The target is a DUF4440 domain-containing protein from Halobacteria.

Target sequence: MPSHATCRREIESLHAFFVDWYTGQATANAYDRVERALGADFEMVTPDGERREYAAVVDAIRNRYADREPGTFDIEIRNVETRYANDDCRLLRYEEWQETPDGTTGRVSTVLFEEDPDAPGDVVWRDLHETWLDGPDSDQA

Starting nanobody, numbered sequentially along the chain: DVQLQASGGGSVQAGGSLRLSCVASQNISVFNPMGWYRQVPGSQRERVALIAEEFTLYAGSVEGRFTISRDNAKNSIYLQMNNLKPEDSAVYYCRALTKESYWGQGTQVTVSS

The predicted pose of the binder on its target:
């Protein structure tokens, strides 16, 4: 059974890697971290409602290598919550908050992890669904 | 300290070509990767092209028109820009990615209709 703590660490670790990757602070050959993290059958829905399979996701992340300057992009993971678990998998919900010079954007994500002792975090990302959050600016409520 | 000097900018008509050069003050073989970025007034710098020993990357808007290349013997990288469009007008910067990130001074590219 993949534990909550194992899954939370994988969520945090992979997003820390994305910050290093997008700002060019990771070495170019470190990219196998992503390929090894995603299950072979991985699929996701982007916050704009687009369905993407493993190859498209890997290619999109690869093409973002060093597309930002250091200090102009950061990610904070918030509110990681288990929604369901069984012997083989865990379903979690969490928030991803990105900061850029243009401001802060947020998304809420639902992820399904499967246990895999060969994966970098002992779990693979099996499925991911992202939805845009309204930003922290809600003065118009 | 690494210094990068970019050159080759200028004014050109749409459909024309330019070649940018970036010369490093030290042997560039220690840089993996190096790249070209551009900045349009009012925007952040965006990656245009990047070259590493293992791969090359291009922004979607320039793919098929721009070619990045590297000559370690001359401590240089280049950007061949073909079929230039007005939206390619920007200040272009070279960047060397090592333990520390180094930037050249910009060179202006202006493409008229």
């Amino acid at each position: 059974m993949p534990s909550h703590a194992t899954c939370r660490r994988e969520i945090e670790s992979l997003h820390a890697f994305f910050v290093d990757w997008y700002t060019g602070q990771a070495t170019a050959n470190a990219y196998d971290r992503v390929e090894r993290a995603l299950g072979a059958d991985f699929e996701m829905v982007t916050p704009d409602g687009e369905r993407r399979e493993y190859a498209a996701v890997v290619d999109a992340i690869r093409n973002r290598y060093a597309d930002r300057e250091p200090g102009t992009f950061d990610i904070e993971i918030r509110n990681v919550e288990t929604r369901y678990a069984n012997d083989d998998c865990r379903l979690l919900r969490y928030e991803e908050w990105q900061e850029t010079p243009d401001g802060t954007t947020g998304r809420v994500s639902t992820v399904l992890f499967e246990e895999d002792p060969d994966a970098p975090g002992d779990v693979v990302w099996r499925d991911l669904h992202e939805t845009w959050l309204d930003g922290p600016d809600s003065d118009q409520a | 300290d690494v210094q990068l000097q970019a050159s080759g900018g200028g004014s050109v008509q749409a459909g024309g070509s330019l070649r940018l050069s970036c010369v490093a003050s030290q042997n560039i073989s220690v840089f993996n990767p190096m790249g070209w970025y551009r900045q349009v007034p009012g925007s952040q710098r965006e990656r245009v092209a990047l070259i590493a020993e293992e791969f090359t990357l291009y922004a979607g808007s320039v793919e098929g028109r721009f070619t990045i290349s590297r000559d370690n013997a001359k401590n240089s990288i280049y950007l061949q820009m073909n079929n230039l469009k007005p939206e390619d007008s920007a200040v272009y910067y070279c960047r060397a990615l090592t333990k520390e990130s180094y930037w050249g001074q910009g060179t202006q590219v202006t493409v008229s209709s």

Every structure here, and every gain, loss or lack of change, is computed rather than measured.

## Variant 1: Arg95→Lys

We begin in the binder's CDR3 loop with Arg95→Lys, and computed binding goes down sharply. Arg95 hydrogen-bonds to the backbone of target Thr23; with lysine, the binder cannot be placed reliably. Both side chains are positive, so arginine's reach and its flat, hydrogen-bonding tip probably matter beyond charge alone.

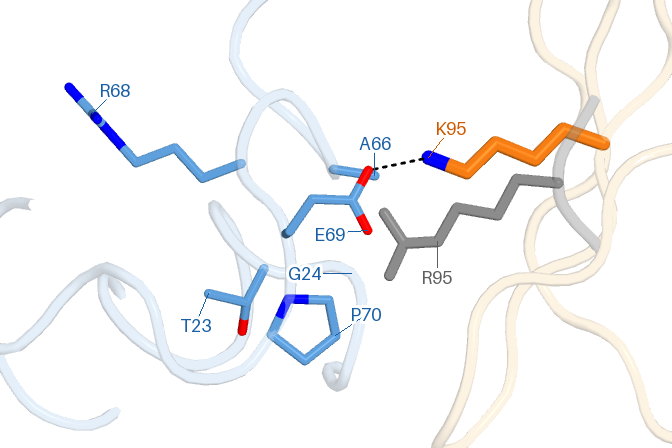
Arg95→Lys near target Thr23, Ala66 and Glu69, with the old side chain gray, the new one orange and target residues blue. Dashes in these pictures mark polar contacts in a single prediction; some don't hold up in repeat predictions, and the text doesn't count them.

## Variant 2: Arg95→Tyr

At the same position, Arg95→Tyr is predicted to be very harmful. Arginine's bond to the target's Thr23 backbone gives way to an uncertain binding arrangement. Tyrosine can donate a hydrogen bond, but its rigid, neutral ring seems a poor substitute.

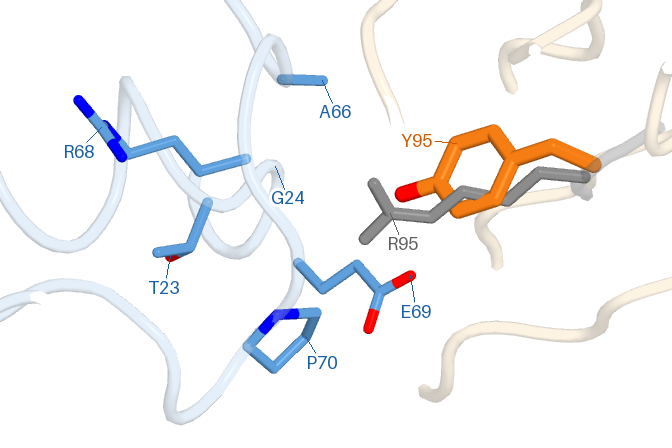
Arg95→Tyr, laid onto the starting pose, near target Thr23, Gly24 and Glu69.

## Variant 3: Phe55→Gly and Arg95→Tyr

Pairing Phe55→Gly in CDR2 with Arg95→Tyr gives a variant predicted to bind far more weakly. Glycine removes the ring that rests against target Ala28 and Tyr65, and no dependable complex emerges. Since Arg95→Tyr is damaging alone, we cannot tell what the glycine costs.

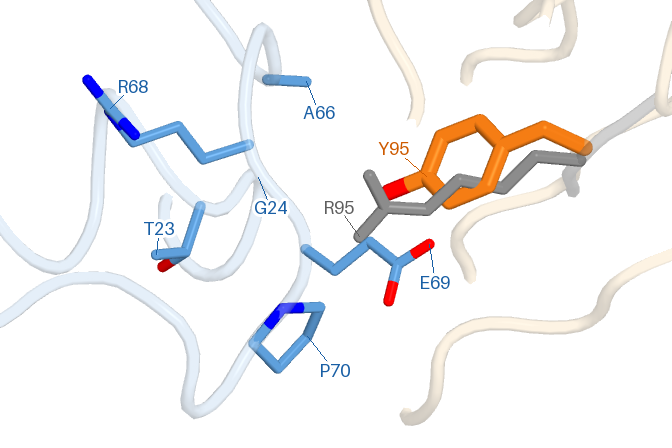
The Arg95→Tyr edit of this pair, overlaid on the starting pose beside target Thr23 and Glu69.

## Variant 4: Leu97→Glu

With Leu97→Glu in CDR3, computed binding drops steeply. Leucine lies against target Gly24, while the glutamate variant has no trustworthy placement. Glycine offers no side chain to pair with a charge, so glutamate may give up water for little return.

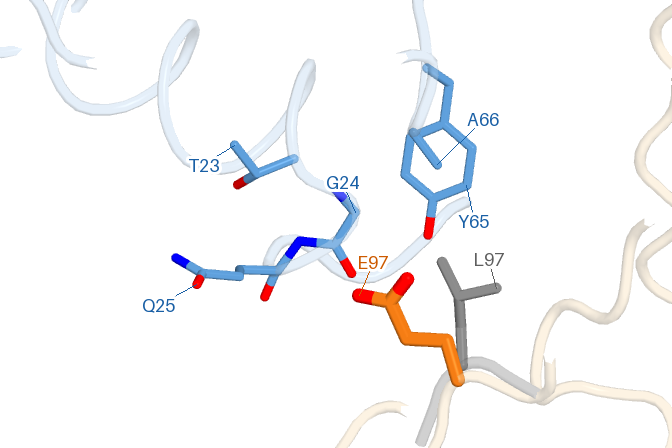
Leu97→Glu, superimposed on the starting pose, near target Gly24, Gln25 and Ala66.

## Variant 5: Leu57→Tyr

In CDR2, Leu57→Tyr is predicted to be helpful. Both side chains lean on target Asn63, but the binder shifts. Its Arg95 gains a hydrogen bond to the target's Ala66 backbone and a salt bridge with Glu69, and its Pro33 meets Ala66. Binder Tyr37 loses its bond to Ala66, Arg45 its salt bridge with Glu69, and Gln44 its packing against target Pro101.

The benefit may therefore come from reseating the binder. This variant becomes the template, the best design so far, on which further edits are made.

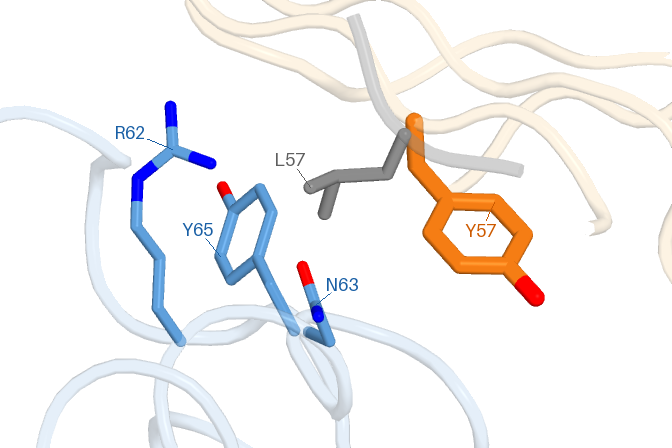
Leu57→Tyr beside target Arg62, Asn63 and Tyr65.

## Variant 6: Phe55→Met

On this template, Phe55→Met sends computed binding down a long way. The CDR2 phenylalanine spans target Ala28, Arg62 and Tyr65, whereas methionine keeps only Ala28. In this setting, the flexible chain apparently covers the patch less well than the ring.

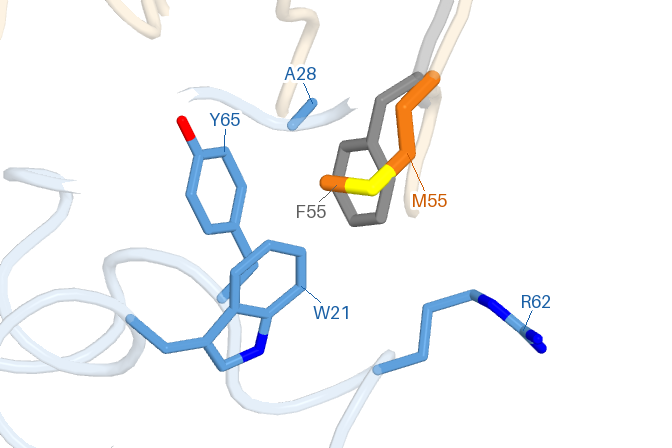
Phe55→Met among target Trp21, Ala28, Arg62 and Tyr65.

## Variant 7: Pro33→Trp and Leu97→Tyr

Now we combine Pro33→Trp in CDR1 with Leu97→Tyr in CDR3, and the variant is predicted to bind much more weakly. Trp33 keeps proline's contacts with target Tyr65 and Ala66 and adds Gly24. Tyr97 retains target Pro70 but loses Gly24 and Ala66.

Hydrogen bonds to the target backbone also change. Binder Asn32 gains one to Gly24 and Arg47 trades Asn63 for Ala66, while Arg95 lets go of Ala66 and Thr98 loses its bond to target Gln25. The added bulk may disturb the fit, though neither edit can be blamed alone.

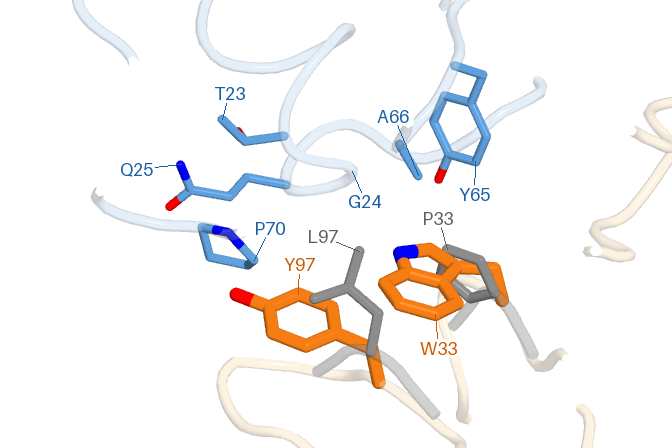
Pro33→Trp and Leu97→Tyr with target Gly24, Tyr65, Ala66 and Pro70.

## Variant 8: Phe31→Lys

The CDR1 edit Phe31→Lys is predicted to be harmless, with no real gain. Phenylalanine sits against target Thr27, while lysine only grazes Thr27 and Tyr65. That suggests the ring's contact contributes little. The template keeps Phe31.

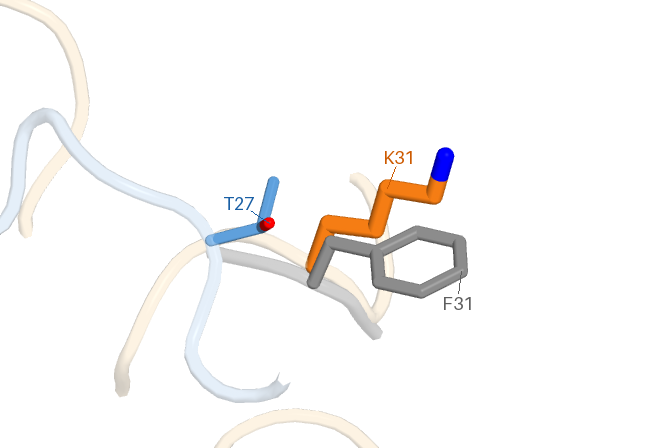
Phe31→Lys next to target Thr27.

## Variant 9: Thr56→Ile

Computed binding holds about level with Thr56→Ile in CDR2. Threonine just brushes target Arg62, and isoleucine makes no lasting contact. This position seems too peripheral for the loss of a hydroxyl to matter, and the template is unchanged.

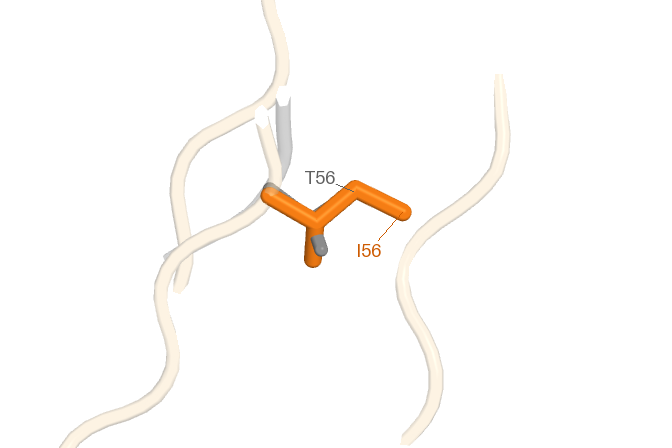
Thr56→Ile, with no target residue close enough to be drawn.

## Variant 10: Ala52→Tyr and Glu53→Thr

Together, the CDR2 edits Ala52→Tyr and Glu53→Thr are predicted to be strongly harmful. In the template, Ala52 lightly touches target Ala28 and Tyr65, and Glu53 has no consistent partner. The variant's placement is uncertain. A tyrosine might crowd the space alanine occupies, but the pair leaves each edit's effect unknown.

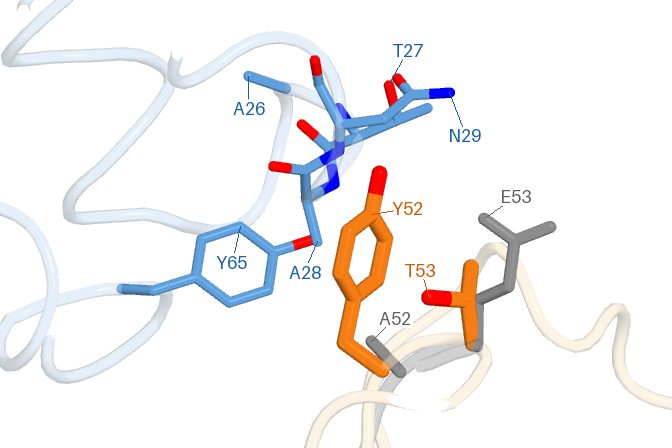
Ala52→Tyr and Glu53→Thr, laid onto the template's pose, near target Ala28, Asn29 and Tyr65.

## Variant 11: Leu50→Arg and Leu97→Ile

Leu50→Arg in CDR2 comes with Leu97→Ile in CDR3, and computed binding falls heavily. Leu50 contacts target Tyr65, and Leu97 covers target Gly24, Ala66 and Pro70; the edited binder has no convincing orientation. A long, charged residue may fit badly beside Tyr65, but isoleucine's different branching could also contribute.

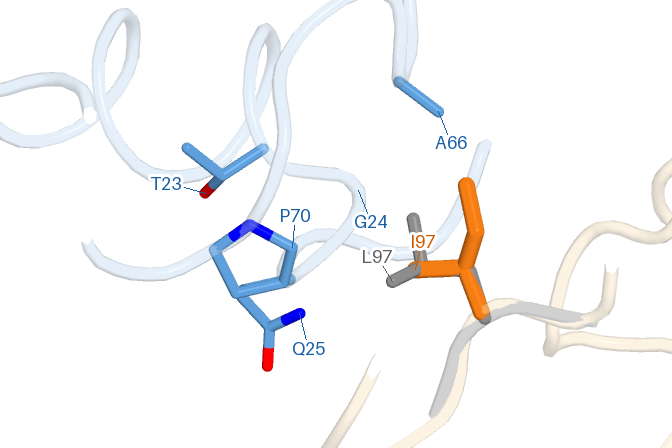
The Leu97→Ile edit of this pair, overlaid on the template's pose near target Gly24, Ala66 and Pro70.

## Variant 12: Leu97→Val

With Leu97→Val alone, the nanobody is predicted to bind more tightly. Of leucine's target partners, Gly24, Ala66 and Pro70, valine keeps only Pro70. Elsewhere, though, binder Ala52 settles against target Tyr65, and framework Trp103 gains a hydrogen bond to target Glu69.

A shorter hydrophobic side chain may let the surrounding interface close up. Val97 joins Tyr57 in the template.

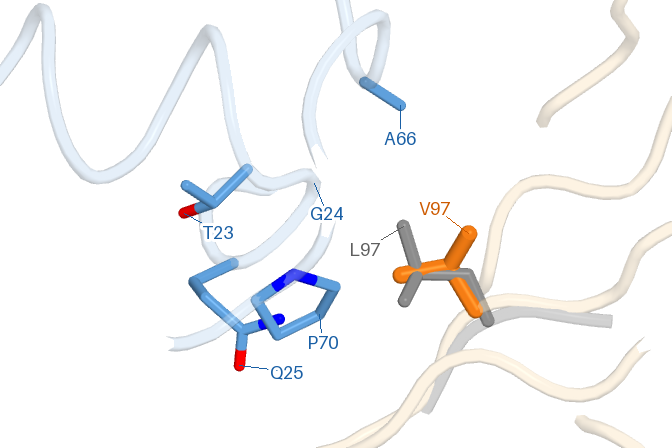
Leu97→Val facing target Gly24, Ala66 and Pro70.

## Variant 13: Val97→Trp

Next comes Val97→Trp, and computed binding goes down by a wide margin. Tryptophan reaches target Gly24 and Ala66 in place of Pro70. Binder Arg95 loses its bonds to the target backbone at Ala66 and Arg68, and Trp103 loses its bond to Glu69. The large ring plausibly props this region apart, so its new packing comes at its neighbours' expense.

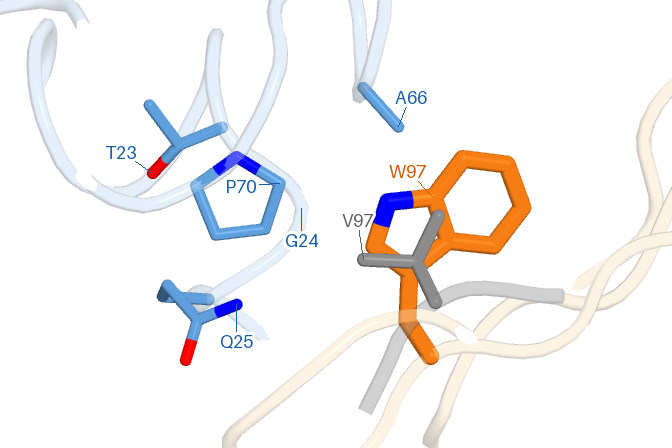
Val97→Trp beside target Gly24, Ala66 and Pro70.

## Variant 14: Phe55→Met and Tyr57→Leu

Back in CDR2, we combine Phe55→Met with Tyr57→Leu, and computed binding goes up. Met55 holds phenylalanine's contacts with target Ala28, Arg62 and Tyr65 and also reaches Trp21. Leu57 keeps target Asn63 and adds Arg62, while binder Glu53 gains a hydrogen bond to the Ala28 backbone.

Recall that Phe55→Met is predicted to be very harmful alongside Tyr57 and Leu97. Methionine's fit seems to depend on its surroundings, though we cannot separate the influence of Leu57 from that of Val97. Both edits enter the template.

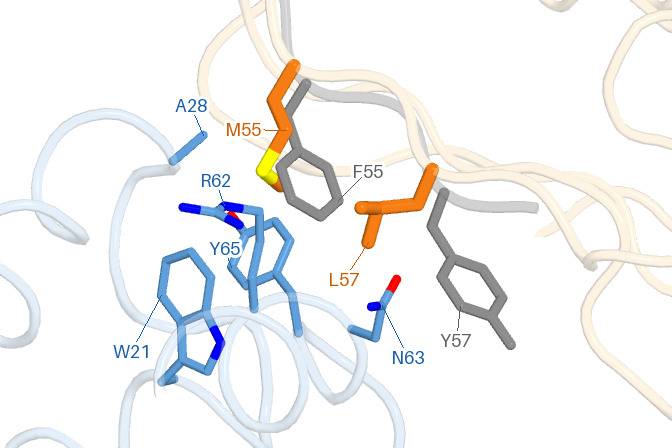
Phe55→Met and Tyr57→Leu with target Trp21, Ala28, Arg62, Asn63 and Tyr65.

## Variant 15: Phe31→Asn

Phe31→Asn in CDR1 leaves computed binding essentially where it is. Asparagine touches target Thr27 as phenylalanine does, although binder Glu53 loses its bond to the target's Ala28 backbone. As with lysine, the aromatic ring appears dispensable here. The edit is not carried forward.

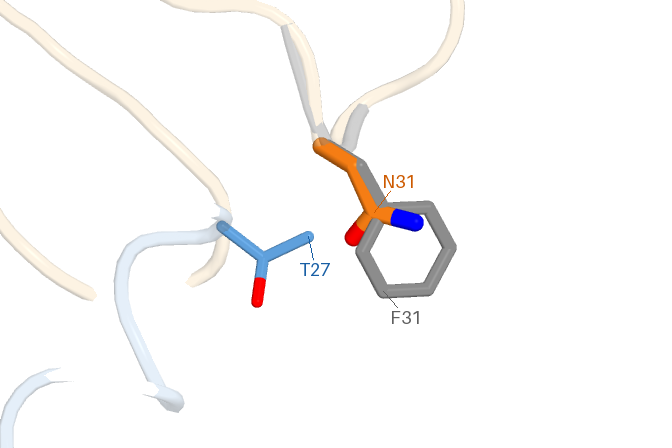
Phe31→Asn alongside target Thr27.

## Variant 16: Pro33→Ile

Also in CDR1, Pro33→Ile is predicted to be highly harmful. Both residues contact target Tyr65 and Ala66, so the local contacts do not explain it. Binder Asn32 gains bonds to the target backbone at Gly24 and Gln25, as does Tyr37 at Ala66. However, binder Phe31, Ala52 and Glu53 lose their respective contacts with Thr27, Tyr65 and Ala28. Proline's rigid ring may hold CDR1 in a shape that suits the wider interface.

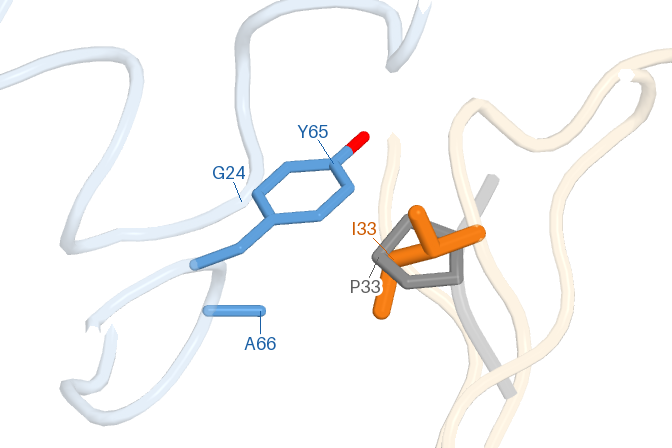
Pro33→Ile near target Gly24, Tyr65 and Ala66.

## What this target wants

The best design is variant 14, predicted to bind far more tightly than the start, with a confidently modelled interface. Because position 57 returns to leucine, its net edits are just Phe55→Met and Leu97→Val.

Final sequence: DVQLQASGGGSVQAGGSLRLSCVASQNISVFNPMGWYRQVPGSQRERVALIAEEMTLYAGSVEGRFTISRDNAKNSIYLQMNNLKPEDSAVYYCRAVTKESYWGQGTQVTVSS

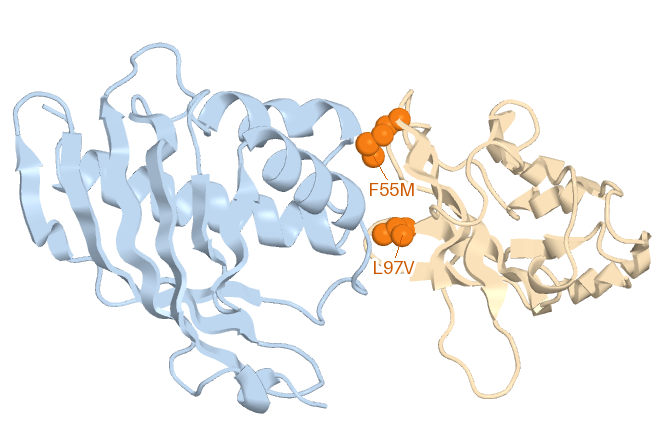
The final complex, with the target pale blue, the binder pale orange and the changed side chains, Met55 and Val97, as orange spheres.

The predictions favor hydrophobic packing around the target's loop residue Tyr65, supplied by binder Pro33, Leu50, Ala52 and Met55. Met55 and Leu57 extend that packing onto the target's helical residues Trp21, Ala28, Arg62 and Asn63. These choices go together: methionine is favored with Leu57 and Val97, but phenylalanine with Tyr57 and Leu97.

They also favor hydrogen bonds to the target's backbone, from binder Arg47 to Asn63 and Tyr65, from Glu53 to Ala28 and Asn29, and from Arg95 to Ala66 and Arg68. Target Glu69 takes a salt bridge from Arg95 and hydrogen bonds from binder Ser101 and Trp103. Nearby, position 97 does best with a small hydrophobic valine, which in the final model rests against target Gly24 and Pro70.

Binder positions 31 and 56 tolerate the edits tried. The predictions argue against replacing Arg95 or Pro33, and against glutamate or a large ring at 97. Arginine at 50 and tyrosine at 52 also deserve caution, although each appears only in a pair of edits.